# Design review: a minibinder for a GP-PDE domain-containing protein

Target, a GP-PDE domain-containing protein: MTTTTAPMFPRPVAHRGLHNRAAGVIENSASAFEAAIARGFAIECDLQLTSDGVPVIFHDPDRKRLQGVEGLVADATAAEVTGTPLLDSAAGDRPQTFTEFLAQVNGRALLQVELKHQRDIANTQLLARAAAEALKTYEGPVTVESFDPRLITLVRQFGFTGPRGIITYDYAPDGWHKDLPEEQRFILRHLLHWNETQFDFISCAQDALELPAIKFWRALGKPVTGWTVRSAVEAEAARPHIDQIVFEGFDPDA

Starting minibinder: FLELLKSLLNIYSDSDSDDDKDYKIMFAMFIGTYYLIKDKEEKEQYEKYVSKKVKEFLKEYLK

Predicted structure:
């Protein structure tokens, strides 16, 4: 049964916050999040798990690009990750823990929190549990998403009651998941995990919006976001197929 | 293939059970996605996968 309530994604979603590296505002930083809030955008952010089991706001599995340090987030403590500034940050921003991020946002923007793939099942369970625990007392509007169907299933099992999204794309044989068995890519491409995940929305690469499974679920009323939209031209092309953009690098209100 | 899926969908169409509603949605997804796949090779692969899943479902259901 559908209702006439407000849409799940009423405002453009700033991919990793409203960042601009040339201006010293780095992705997934406190400055980028504050800039998104100031413009009334929703915020997409990324969670990685540290060696001591703390979810931190950080996109890459390794620390090189964003901090200039060798090694994986999964092999560093939260103190090590949050204690090292982000390269090129004018404000001297450091990565935040998830709880620090939630305290900063404090209900001022809708969140689209991506749980990043973890190297094994134990860390997958730990990340989902830690995210669900941190969100247990958070009263702001929040959604959770992942490429990994296990993470969106587990976060519900560990007590998250908000909307959960599956992040997807075409799963072509030469793409990011080329090392997965063909049957696994086929299951992911067609969202054949539905009985287990029962996702509430789809976060889809903009060049995969016409895939049969995406068209099917959108026709059934599932909200769809499109990523990563980098221009007004791209936004206009995606508009017939999505309910909201996940964007970077341009002003979607202009 | 489609006749079997439609029969399974009809079995769950009148159910108010939450578990049965999930199966109804799943069979609707199989039908809907199959119709929307345009590439013949992919359509055959989809039919093969779904036929396997339906046989597994029926084996459990009929025990």
């Amino acid at each position: 049964m559908t209702t006439t309530t407000a849409p799940m994604f009423p405002r453009p979603v700033a991919h990793r916050g409203l960042h601009n590296r040339a201006a010293g505002v780095i992705e997934n930083s406190a400055s980028a999040f504050e800039a998104a809030i100031a413009r009334g955008f929703a915020i997409e952010c990324d969670l990685q798990l540290t060696s001591d089991g703390v979810p931190v706001i950080f996109h890459d599995p390794d620390r090189k690009r964003l901090q200039g340090v060798e090694g994986l987030v999964a092999d560093a403590t939260a103190a090590e990750v949050t204690g090292t500034p982000l390269l090129d940050s004018a404000a001297g921003d450091r990565p935040q823990t998830f709880t620090e991020f939630l305290a900063q946002v404090n209900g001022r923007a809708l969140l689209q929190v991506e749980l990043k793939h973890q190297r094994d099942i134990a860390n997958t369970q730990l990340l989902a549990r830690a995210a669900a625990e941190a969100l247990k007392t958070y009263e702001g509007p929040v959604t959770v998403e992942s490429f990994d169907p296990r993470l969106i299933t587990l976060v519900r099992q560990f007590g998250f009651t908000g909307p959960r999204g599956i992040i997807t794309y075409d799963y072509a044989p030469d793409g990011w998941h080329k090392d997965l068995p063909e049957e696994q890519r086929f299951i992911l491409r067609h969202l054949l995990h539905w009985n287990e995940t029962q996702f509430d929305f789809i976060s889809c690469a903009q060049d995969a919006l016409e895939l049969p499974a995406i068209k099917f679920w959108r026709a059934l009323g599932k909200p769809v976001t499109g990523w990563t939209v980098r221009s007004a031209v791209e936004a206009e092309a995606a508009r017939p197929h999505i309910d909201q953009i996940v964007f970077e690098g341009f002003d979607p209100d202009a | 293939f489609l006749e079997l899926l439609k029969s399974l969908l009809n079995i769950y169409s009148d159910s108010d059970s939450d578990d049965d509603k999930d199966y109804k949605i799943m069979f609707a997804m199989f039908i809907g996605t199959y119709y929307l796949i345009k590439d013949k090779e992919e359509k055959e692969q989809y039919e093969k996968y779904v036929s396997k899943k339906v046989k597994e479902f029926l084996k459990e259901y009929l025990k």

The site was a largely helical patch of the target, with hydrophobic Phe186, Leu192, Trp194, Pro212, Phe216 and Trp217 alongside polar Arg189, His190, Asn195 and Gln198. The 63-residue binder met it mainly through helices 2 and 3. Throughout, residues numbered up to 63 are the binder's, and higher numbers are the target's.

All structures and effects on binding were computed rather than measured, and may be mistaken. Each variant was compared with the baseline, the best design up to that point.

## 1. I25T and Q45K

I25T with Q45K left predicted binding about the same, and neither change was kept. On helix 2, the smaller Thr25 still touched the target's Trp194 and Trp217. On helix 3, Lys45 stayed against Phe186 and added a salt bridge to Glu182, without a net benefit for the pair.

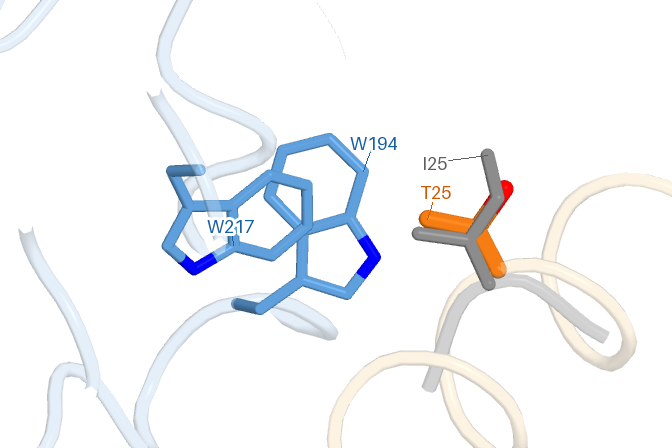
I25T, with the old side chain in gray, the new one in orange, and target Trp194 and Trp217 in blue. Each close-up shows one of several predicted models, with close polar atoms joined by dashes; the discussion ignores those that don't recur across predictions.

## 2. M29A and E56K

M29A and E56K were predicted to destabilize the complex severely. Met29, on helix 2, had reached Leu192, Trp194, Phe216 and Trp217, whereas alanine reached only Trp217. Position 56 had no lasting target contact either way, so lost hydrophobic packing seemed the likelier cause in this background.

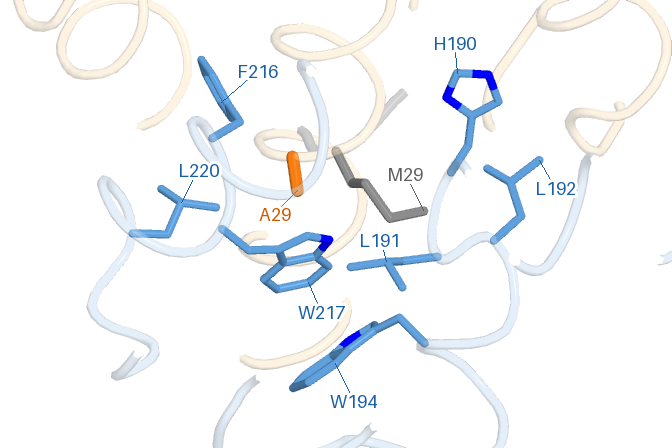
M29A among target residues including Leu192, Trp194, Phe216 and Trp217.

## 3. Y23N, M26T and M29A

Predicted binding was far weaker with Y23N, M26T and M29A. Tyr23 had grazed Asn195, and Met26 had rested against it. Shortening both along with Met29 may have stripped too much surface from helix 2, but the binder could not be placed reliably enough to tell.

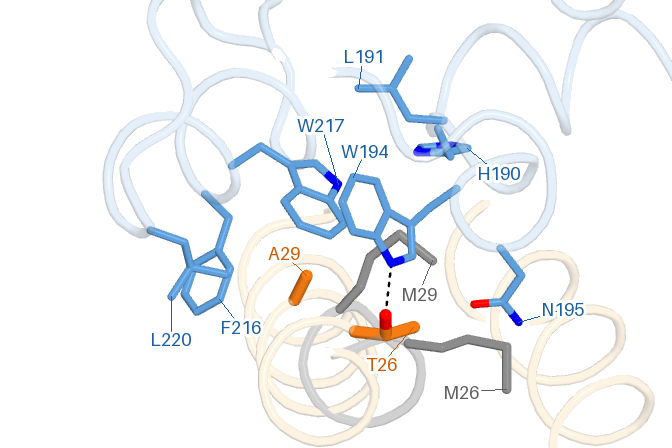
M29A and M26T near target Trp194, Asn195, Phe216 and Trp217.

## 4. M29Y, E42D and Y46R

M29Y, E42D and Y46R were expected to hurt badly, and no dependable binding arrangement emerged. On helix 3, Glu42 had formed a salt bridge with Arg189 and a hydrogen bond with His190, while Tyr46 covered Phe186, His190 and Leu192. A shorter acid, a charge on that hydrophobic surface or a rigid ring at 29 could each have contributed.

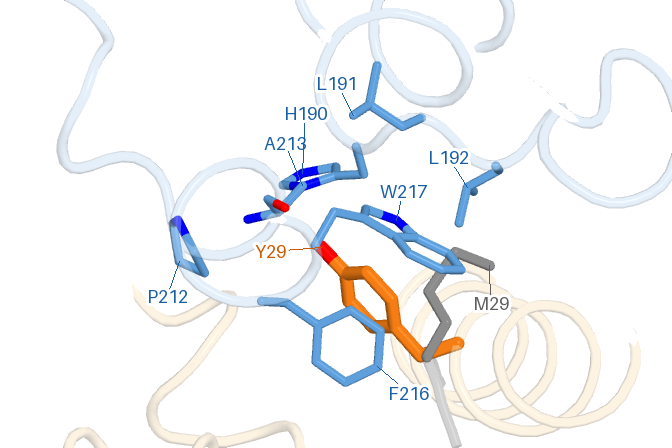
M29Y beside target Leu192, Phe216 and Trp217.

## 5. L9Y, Y12F and T33V

L9Y, Y12F and T33V were predicted to stabilize the complex, and all three entered the baseline. Thr33, on helix 2, had only brushed the target, but valine settled against Ala213 and Phe216. Trading a hydroxyl for a methyl plausibly suited that nonpolar spot. The two helix 1 changes made no persistent target contact, though they might have helped through the fold.

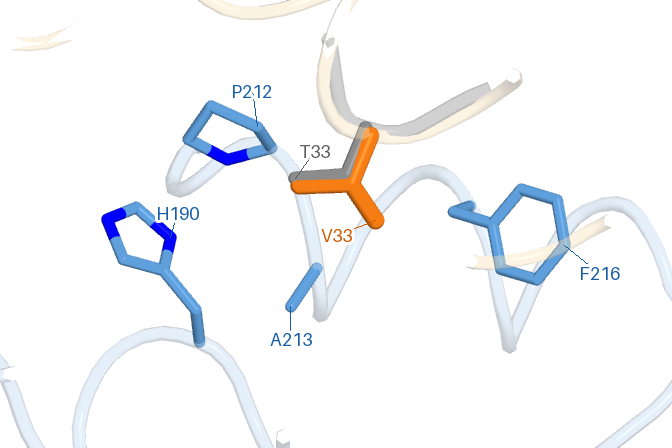
T33V facing target His190, Pro212, Ala213 and Phe216.

## 6. M29L and Y46Q

M29L with Y46Q was predicted to be very harmful, leaving the binder's position uncertain. Glutamine removed the ring that had lain against Phe186, His190 and Leu192, and branched leucine may have fitted less easily than methionine beside Phe216 and Trp217. The two effects could not be separated.

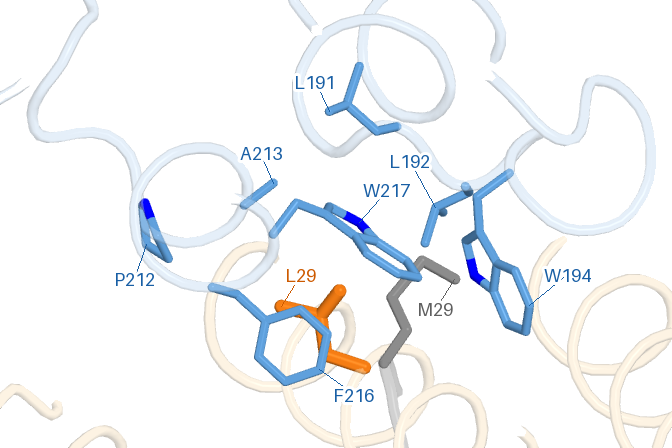
M29L near target Leu192, Trp194, Phe216 and Trp217.

## 7. D22V and M29A

D22V and M29A gave much weaker predicted binding. In this baseline, Asp22 on helix 2 had only skimmed Trp194, Asn195 and Gln198, while Met29 was well packed. Losing methionine was again a plausible cost, though the model was too uncertain to show new contacts.

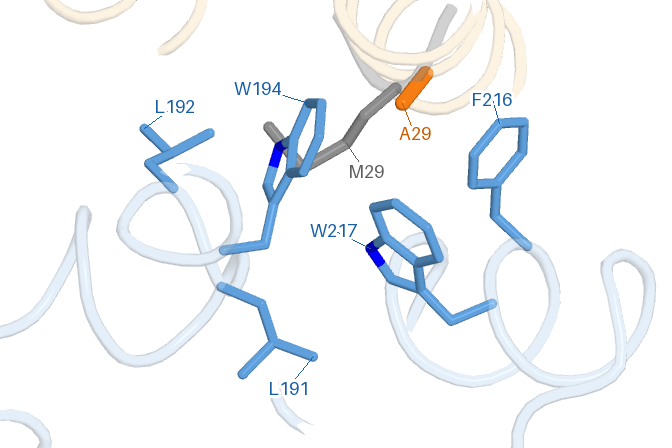
M29A opposite target Leu192, Trp194, Phe216 and Trp217.

## 8. Y23E, V33F and E42D

Together, Y23E, V33F and E42D were predicted to destabilize the complex greatly. With no trustworthy structure, the reasons remained conjecture. Phenylalanine may have overfilled valine's place by Ala213 and Phe216, and aspartate may have fallen short of Arg189. Glu23 also put a charge where tyrosine had grazed Asn195.

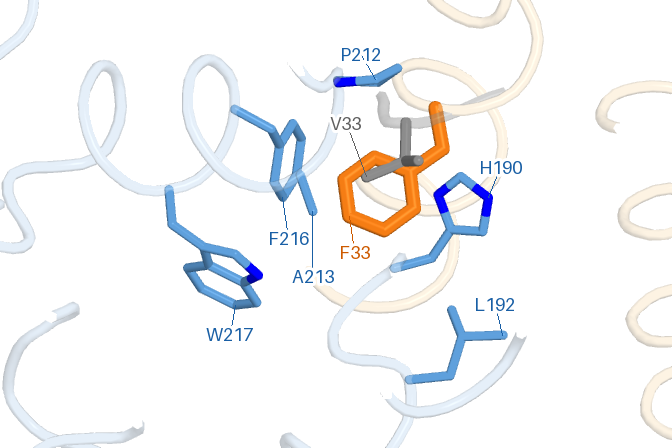
V33F beside target His190, Pro212, Ala213 and Phe216.

## 9. Y46F and K53L

Predicted binding was stronger with Y46F and K53L, and both were carried forward. Phe46 retained tyrosine's contacts with Phe186, His190 and Leu192, suggesting that the hydroxyl was dispensable. Further along helix 3, Lys53 had made no sustained contact, but leucine reached Leu192. The pair probably gave that target residue a more hydrophobic cover.

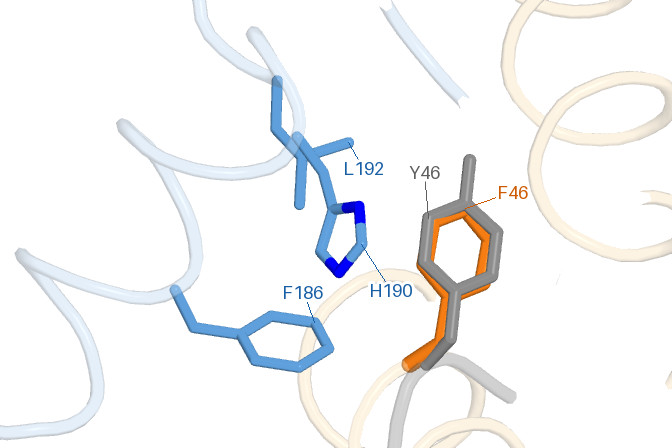
Y46F against target Phe186, His190 and Leu192.

## 10. D22V and V33I

D22V with V33I was expected to hurt considerably. Val22 touched Asn195 but lacked aspartate's hydrogen bond to Gln198. Ile33 kept Ala213 and Phe216 while losing His190 and Pro212, which valine touched in this baseline. The binder's Val50 also left Leu192, so the extra bulk at 33 may have shifted the fit.

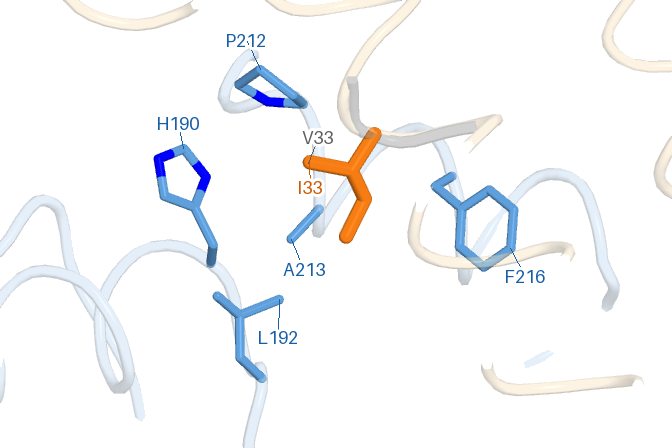
V33I near target His190, Pro212, Ala213 and Phe216.

## 11. D22V, M29A and Q45K

D22V, M29A and Q45K were predicted to be helpful, and this variant became the baseline. Val22 exchanged the Gln198 hydrogen bond for packing against Trp194, Asn195 and Gln198. Ala29 lost Leu192 but held Phe216 and Trp217, and Lys45 turned a hydrogen bond with Glu182 into a salt bridge.

Each change had appeared in a discarded variant. This design differed from variant 7 only by Lys45, Phe46 and Leu53, so a firmer hold by helix 3 may have made Met29 unnecessary. Val22's presence here also cast suspicion on Ile33 in variant 10.

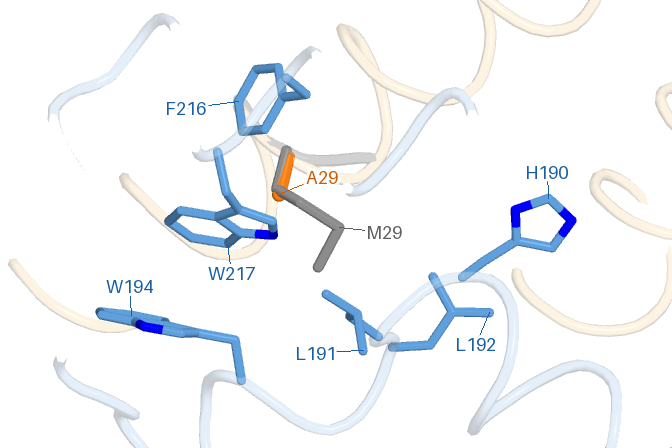
M29A with target Leu192, Trp194, Phe216 and Trp217 nearby.

## 12. F46M and V50F

F46M and V50F weakened predicted binding sharply. Met46 touched the same target residues as phenylalanine, but without a flat ring to lay on them. Val50 had met Leu192, whereas the larger Phe50 found no stable contact. Val22 also lost Trp194 and Gln198, suggesting that a poorer fit on helix 3 had spread to helix 2.

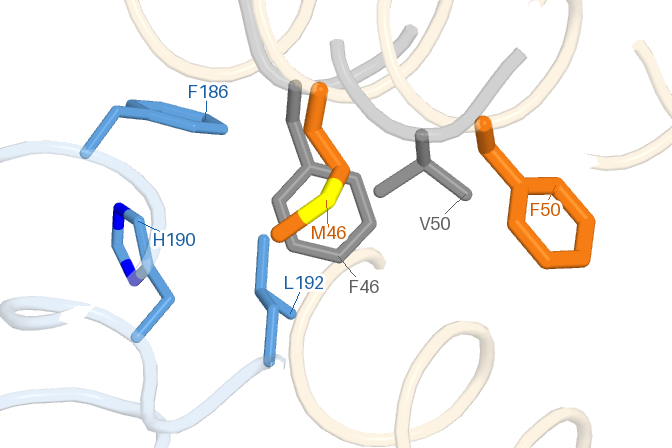
F46M and V50F near target Phe186, His190 and Leu192.

## 13. F30E, L36M and K52H

F30E, L36M and K52H were predicted to be highly harmful, and yielded no reliable complex. Phe30 had touched Leu192, Leu36 had rested on Pro212 and Phe216, and Lys52 had paired with Glu183. An acid beside Leu192 and a lost salt bridge were plausible costs, although Met36 could not be cleared.

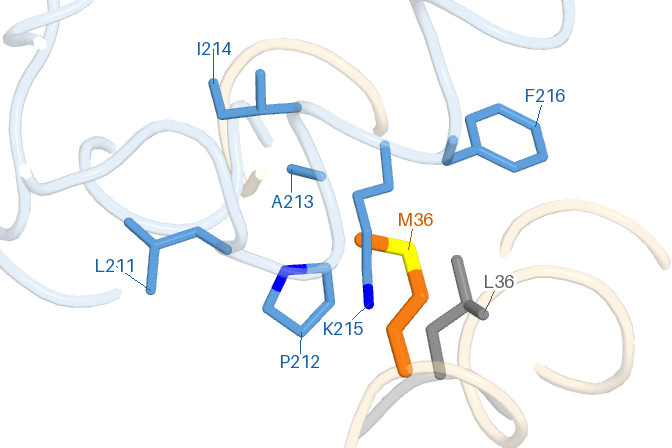
L36M, with the variant overlaid on the baseline's pose, near target Pro212, Lys215 and Phe216.

## 14. V33L and K45N

With V33L and K45N, predicted binding fell steeply, and the new contacts could not be established. Neutral asparagine could not reproduce the salt bridge from Lys45 to Glu182. Leucine may have crowded His190, Ala213 and Phe216, consistent with the other enlargements of Val33.

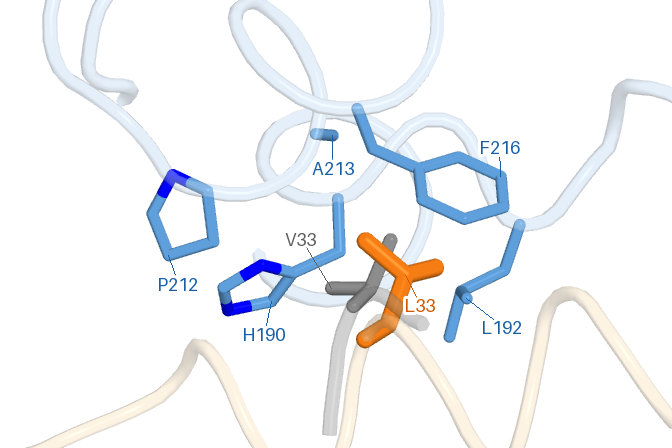
V33L facing target His190, Pro212, Ala213 and Phe216.

## 15. V22I, I25Y and V50Y

V22I, I25Y and V50Y were predicted to destabilize the complex substantially. All enlarged side chains already in contact: Val22 by Trp194, Asn195 and Gln198, Ile25 by Trp194 and Trp217, and Val50 by Leu192. Crowding was a reasonable guess, but no credible placement was available to support it.

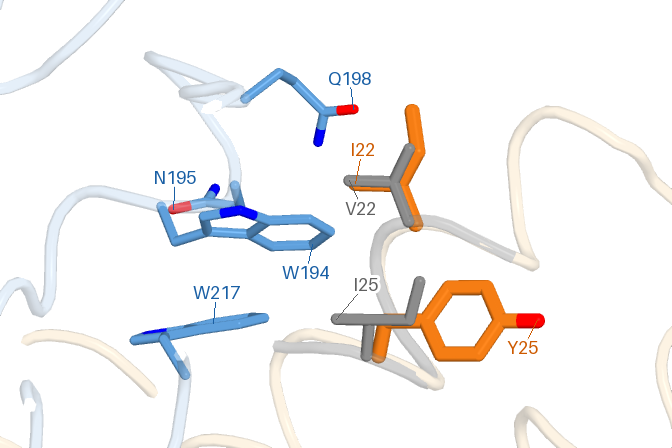
V22I and I25Y beside target Trp194, Asn195, Gln198 and Trp217.

## 16. D19Q and F30Y

D19Q and F30Y were predicted to be harmless but no improvement, so the baseline stood. Position 19 remained without a regular target partner, and Tyr30 lay against Leu192 as phenylalanine had. An added hydroxyl seemed tolerable with the ring preserved.

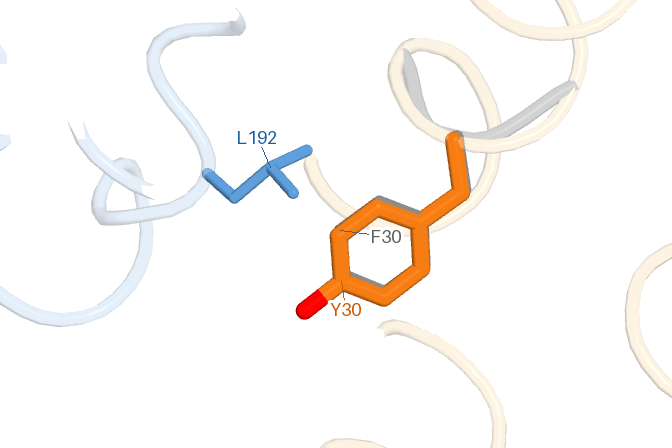
F30Y next to target Leu192.

## 17. I25T, M26I and A29H

I25T, M26I and A29H were expected to hurt and were not kept. Thr25 retained both tryptophans, and Ile26 added Trp194 to its Asn195 contact. His29 gained Leu191 and Leu192, plus hydrogen bonds to Trp217 and the His190 backbone. However, Val22 lost Trp194, Asn195 and Gln198. That loss, or the cost of burying a polar ring, may have outweighed the gains.

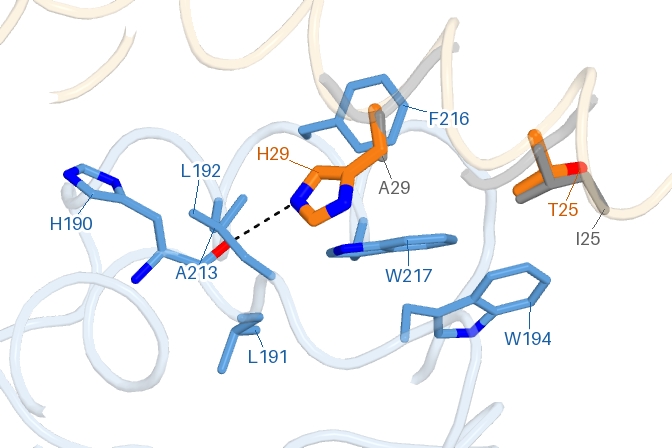
A29H and I25T among target His190, Leu192, Trp194, Phe216 and Trp217.

## The resulting design

Variant 11 was the best overall: FLELLKSLYNIFSDSDSDDDKVYKIMFAAFIGVYYLIKDKEEKEKFEKYVSKLVKEFLKEYLK

It carried L9Y, Y12F, D22V, M29A, T33V, Q45K, Y46F and K53L. Its interface was modelled with confidence, and its predicted binding was far stronger than the starting design's.

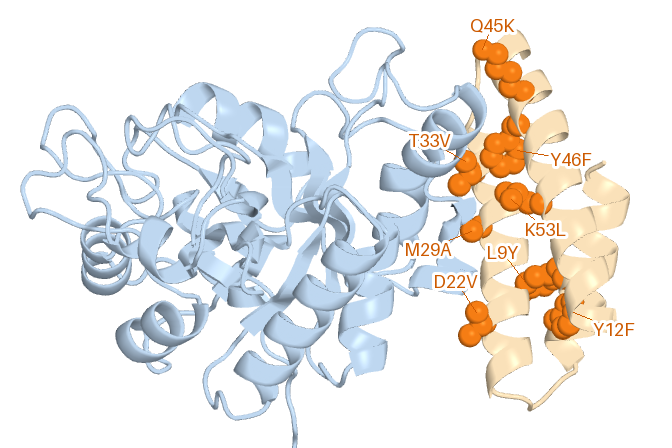
The final complex, with the target in pale blue, the binder in pale orange and the changed side chains as orange spheres.

## What this target wanted

On helix 2, the predictions favored a close-fitting hydrophobic face: Val22, Ile25 and Met26 around the target's Trp194 and Asn195, and Ala29, Val33 and Leu36 along Phe216. Alanine at 29 was favored only alongside Val22 and the revised helix 3; earlier baselines all kept methionine.

Around the target's Phe186 and Leu192, they favored aromatic rings at 30 and 46, valine at 50 and leucine at 53. Charged binder residues bordered this patch, with Glu42 meeting Arg189, Lys45 meeting Glu182 and Lys52 meeting Glu183.

The predictions disfavored variants that enlarged Val33 or Val50, removed the ring at 30 or 46, or shortened Glu42. Since every variant combined changes, these preferences were inferences from the combinations tried.